The target is an ester cyclase from Streptosporangiaceae: MSDLWAVKRQLADALNEHNLEAVLEVFSPDAVLVSPFGVAEGHEQIGWMYEQVFRSFPDFQLIVWYEATACDAPMMVEWTATGTHLGPILLPDGREMEATNRPVTFRGTCASFVEDGKIKTHREYFDQLELYTQLGLGLAEVAS

The starting nanobody, numbered sequentially along its chain: EVQLVESGGGLVQAGGSLRLSCVASGITSDLYSMAWYRQPPGNERDWVATIGRSYTVYADSVKGRFTVSRDNAKNTLYLQMNSLEPEDTATYYCWDFFRRIWGQGTLVTVSS

All structures and outcomes here were model predictions, so experiments might show different effects on binding.

The first variant made two replacements in the binder's CDR3, F97->Y and F98->Y. F97 had rested on target T82, G83 and P103, with a backbone hydrogen bond to T105, and F98 had lain against target W65. The variant underperformed the starting design in silico. Both tyrosines kept the old contacts, while Y97 added a hydrogen bond to target T84 and Y98 reached T80, so the contacts did not explain the loss.

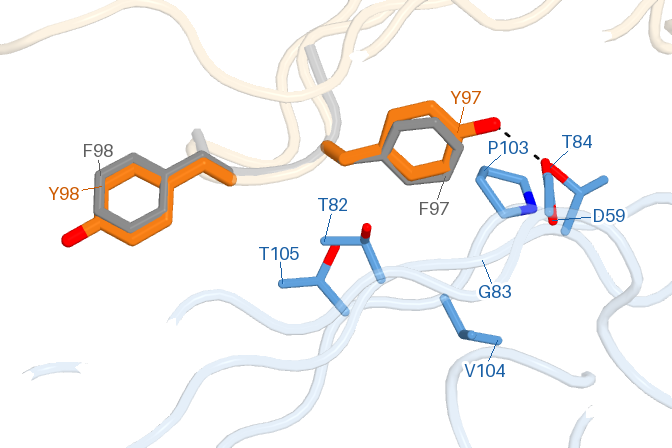
F97->Y and F98->Y near target T82, T84 and P103, with old side chains gray, new ones orange and target residues blue. In every panel, a dashed line is a polar contact in that particular model; the description keeps to bonds found in a majority of the models.

F98->I, alone, replaced the ring that touched target W65. The modelled interface improved, making this the best design so far. I98 met target I63 and T80 instead, and binder Y55 lost touch with target Q61. A compact, branched side chain probably fitted this partly hydrophobic patch more easily.

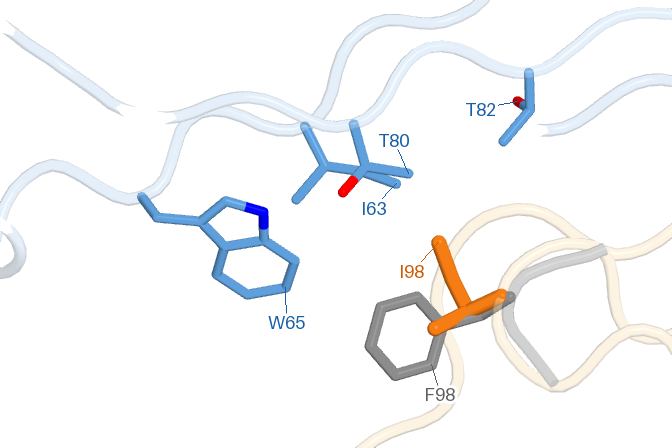
F98->I with target I63, W65, T80 and T82.

Next came T50->R and G52->H in CDR2, with F97->T. T50 had hydrogen-bonded to target D59, G52 had grazed Q61, and F97 had covered the target's T82, G83 and P103. The predicted loss was large. No reliable binding pose emerged, leaving crowding in CDR2 and removal of the ring as untested explanations.

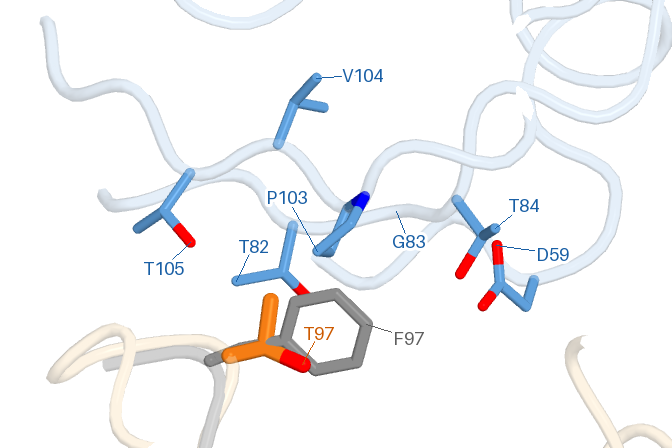
F97->T laid onto the earlier design's pose, near target T82, G83 and P103.

W95->I and F97->H changed two CDR3 rings that both leaned on target P103. This variant underperformed badly in silico and could not be placed with confidence. Aromatic faces stack well against proline, so disturbing both may have left P103 poorly covered.

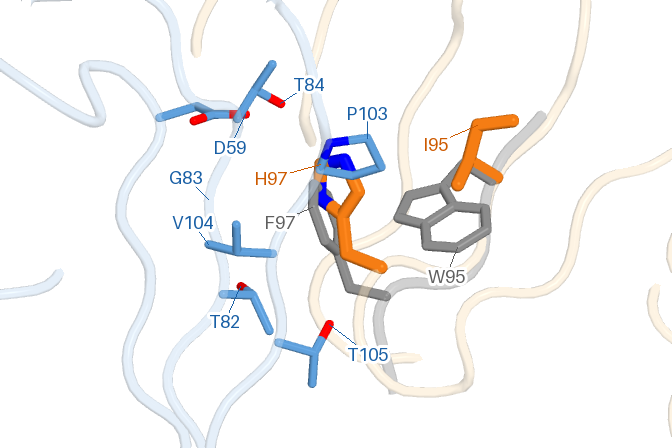
W95->I and F97->H superimposed on the earlier design's pose, around target P103.

R53->H was paired with R100->Y. In CDR2, R53 had made a backbone hydrogen bond to target Q61, and in CDR3, R100 had lain along target T105. The modelled interface deteriorated sharply. Without a trustworthy pose, the cause could not be assigned to either replacement.

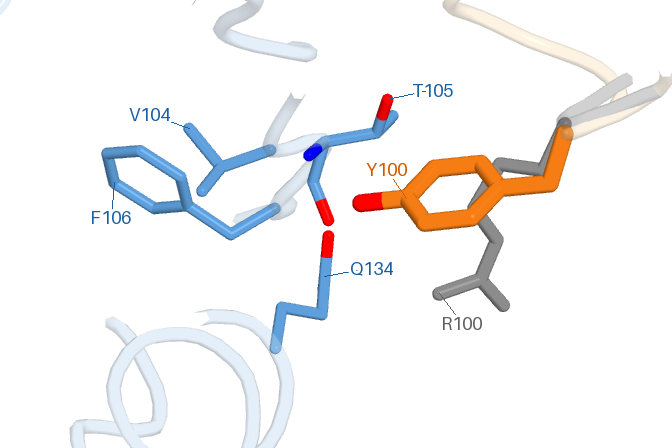
R100->Y set onto the earlier design's pose, beside target T105 and Q134.

Another variant combined S33->A in CDR1, Y55->R in CDR2 and I98->F. S33 had hydrogen-bonded to target T82, Y55 had touched the target's N16, E17 and H18, and I98 its I63 and T80. The prediction was essentially unchanged, and the replacements were dropped. A33 only brushed the target, R55 hydrogen-bonded to target H18, and F98 returned to W65. Gains and losses may have cancelled.

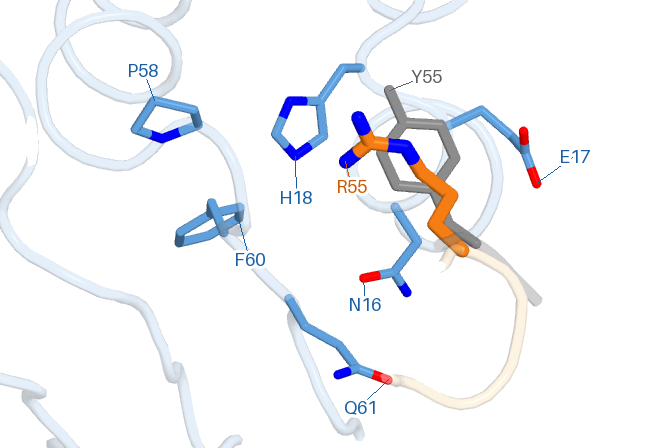
Y55->R near target N16, E17 and H18.

Y55->R was then tried with Y32->L in CDR1 and S54->G in CDR2. Y32 had contacted target I63 and W65, S54 had skimmed N16, and Y55 had spanned N16 to H18. The result was a predicted gain, and all three were carried forward. L32 retained target I63 and R55 retained H18, while binder R53 reached target I63 and framework Y37 hydrogen-bonded to the backbone of target N101. Smaller or more flexible residues perhaps let the loops settle better, though no replacement was isolated.

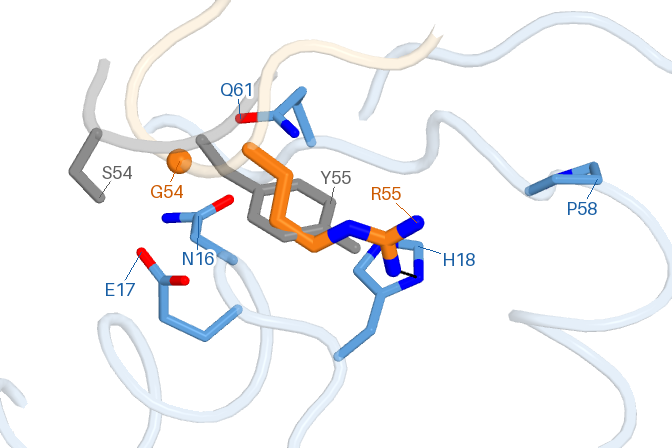
Y55->R and S54->G near target N16, E17, H18 and Q61.

V57->I and F97->L altered a CDR2 residue resting on target D59 and the ring over target T82, G83 and P103. The variant fell far behind the best design so far in silico. I57 added target P58, but L97 and the binder's framework W102 both lost target P103. Uncovering that proline was a plausible cause.

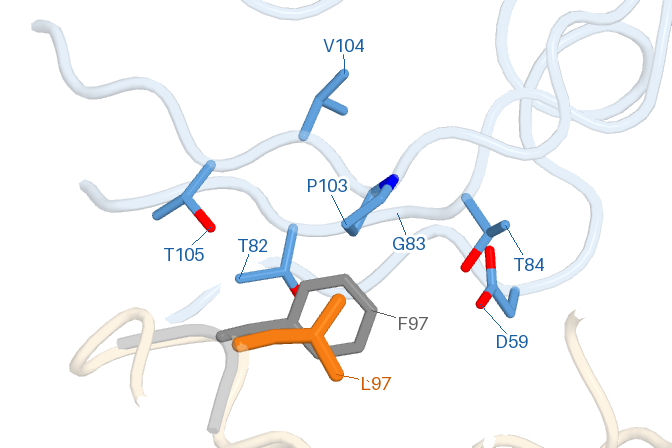
F97->L with target T82, G83, P103 and T105.

T50->G, alone, removed the side chain that touched and hydrogen-bonded to target D59. A large predicted loss followed. G50 made no lasting contact, suggesting that the threonine hydroxyl was an important partner for the carboxylate, although glycine may also have loosened the binder locally.

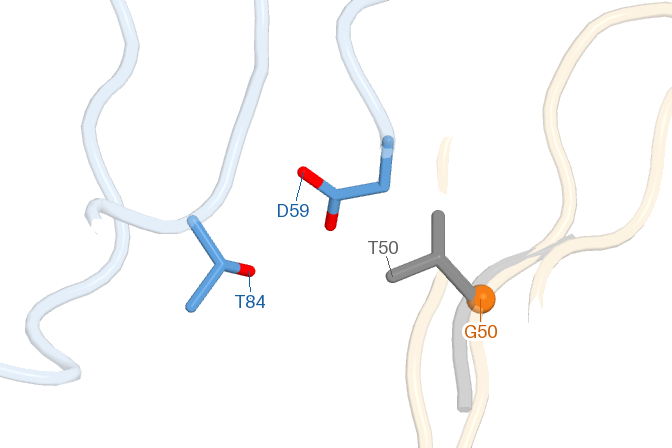
T50->G beside target D59 and T84.

S33->P and R55->K replaced the serine hydrogen-bonded to target T82 and the arginine against target H18. The pair outperformed in silico, and this variant became the best design so far. P33 nestled against target Q61, I63 and T82, while K55 touched E17 and H18 and formed a hydrogen bond with N16, backbone to backbone. Binder Y37 exchanged its bond to target N101 for contact with T84, and I98 lost target T80. Broader nonpolar contact at 33, the new backbone bond, or both could have accounted for the gain.

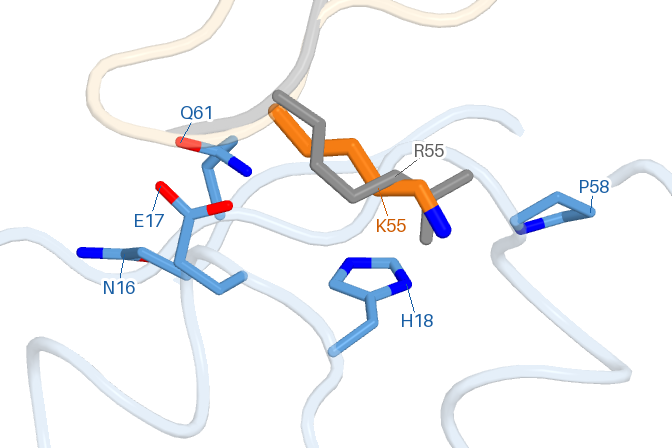
R55->K near target N16, E17 and H18.

P33->V tested the residue now sitting against target Q61, I63 and T82. The modelled interface held level, and proline stayed. V33 kept the first two contacts, while binder L32 picked up target I63 and W65, and I98 regained T80. A small nonpolar side chain apparently sufficed without proline's rigidity.

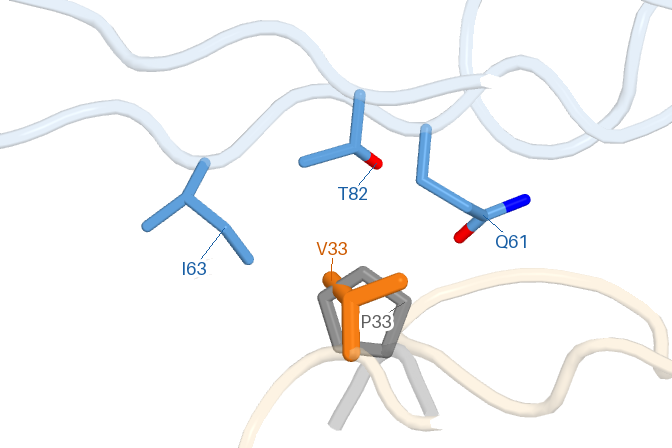
P33->V with target Q61, I63 and T82.

P33->G, G54->P and F97->S came together. P33 and F97 had shared target T82, F97 had also covered P103, and the G54 backbone had hydrogen-bonded to target Q61. The modelled interface deteriorated severely. G33 had no stable contact, S97 missed target G83 and P103, and P54, which lacks a backbone NH, touched target E17 with no bond to Q61. Binder K55 also lost target N16 and H18. Any of these changes could have contributed.

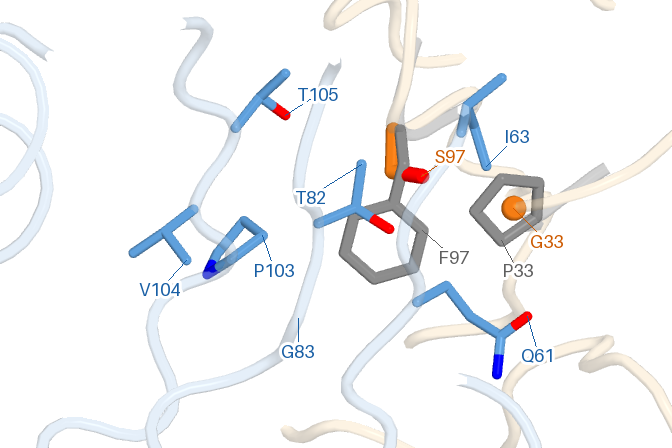
F97->S and P33->G near target Q61, I63, T82 and P103.

In the next variant, P33->L, G54->A and V57->I enlarged three residues that had engaged target Q61, I63 and T82, Q61 again, and D59, respectively. The outcome was a predicted loss. L33 and I57 kept their partners, but neither binder residue 53 nor 54 still hydrogen-bonded to target Q61. K55 gained a salt bridge with target E17 while losing N16 and H18. The added bulk may have displaced CDR2, at a cost the salt bridge did not repay.

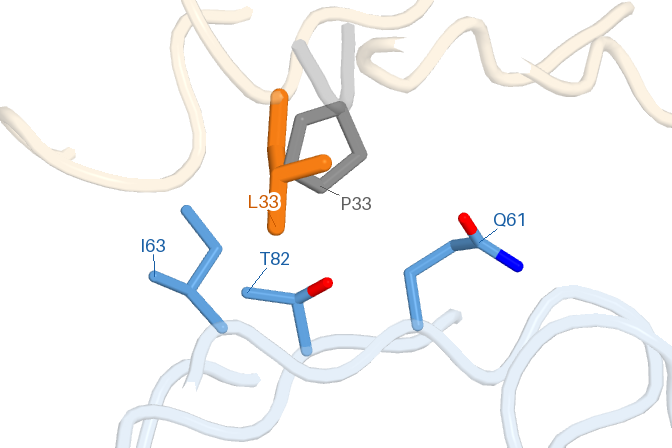
P33->L with target Q61, I63 and T82.

R53->I, F97->N and I98->Y replaced two residues touching target I63 and the ring lying on target G83 and P103. This combination underperformed by a wide margin in silico. I53 kept its backbone bond to target Q61 but lost I63, Y98 spread over target I63, W65 and T80, and N97 lost G83 and P103. The missing ring at 97 was again a likely contributor.

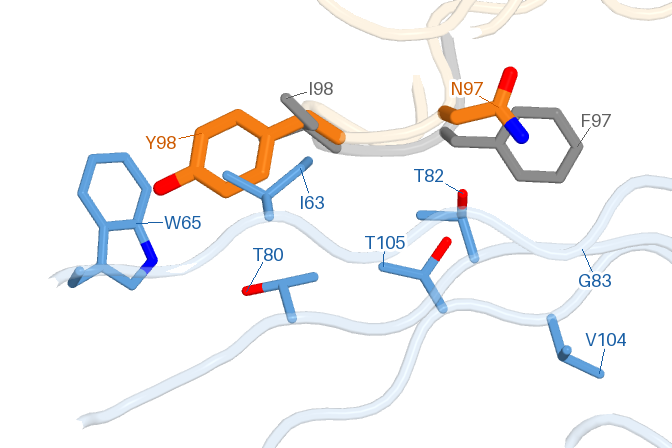
F97->N and I98->Y near target I63, W65, T82 and G83.

F97->L was then made alone, at the residue touching target T82, G83 and P103. The predicted loss was large. L97 kept its backbone bond to target T105 but lost P103, as did binder W102, and Y37 lost target T84. Leucine is hydrophobic too, so the flat shape of the ring probably mattered.

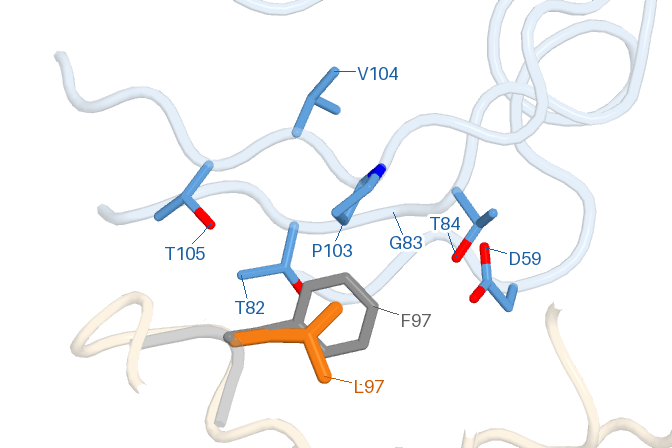
F97->L with target T82, G83, T84 and P103.

F97->H put a smaller, more polar ring in place of the one on target T82, G83 and P103. It performed about equally in silico, and phenylalanine was retained. H97 preserved all those contacts and the backbone bond, while binder R100 gained hydrogen bonds to target T105 and Q134. This supported the importance of a flat ring, and suggested that the earlier loss with W95->I and F97->H had depended on replacing W95.

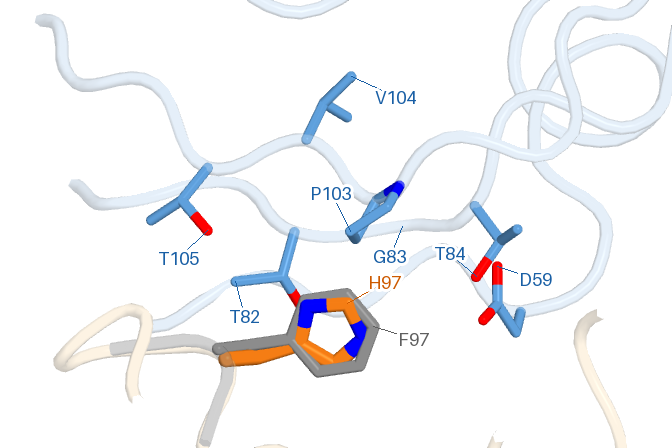
F97->H with target T82, G83, P103 and T105.

The best design overall carried Y32->L, S33->P, S54->G, Y55->K and F98->I, and it far outperformed the start in silico, with a confidently predicted interface: EVQLVESGGGLVQAGGSLRLSCVASGITSDLLPMAWYRQPPGNERDWVATIGRGKTVYADSVKGRFTVSRDNAKNTLYLQMNSLEPEDTATYYCWDFIRRIWGQGTLVTVSS

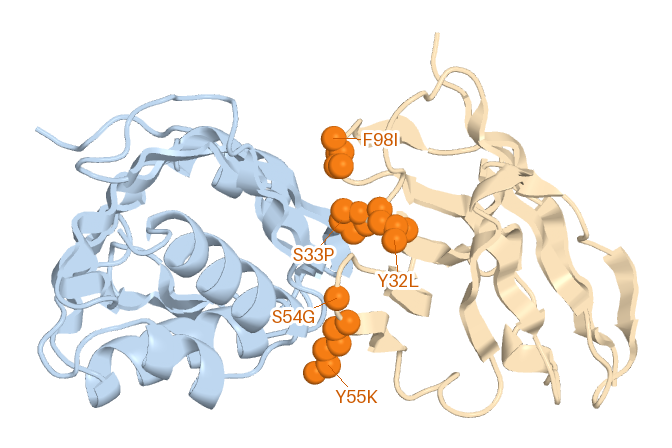
The final complex, with the target pale blue, the binder pale orange and side chains that differ from the start as orange spheres.

For this target, the predictions favored a flat ring at binder position 97, phenylalanine or histidine, over target T82, G83 and P103, with binder Y37, W95 and W102 also covering that proline. They favored threonine at 50 to hydrogen-bond to target D59, in a patch shared with binder W47 and V57. Around target I63, compact nonpolar side chains did well: proline or valine at 33 and isoleucine at 98. In CDR2, the preferred design had R53 and G54 making backbone bonds to target Q61 and K55 bonding to the N16 backbone, though these residues were never tested singly.

The clearest replacements to avoid were leucine at 97 and glycine at 50. Other nonaromatic residues at 97, tyrosine at 97 or 98, alanine or proline at 54, and replacements of W95, R53 or R100 appeared only in combinations with predicted losses, so the evidence against each was weaker.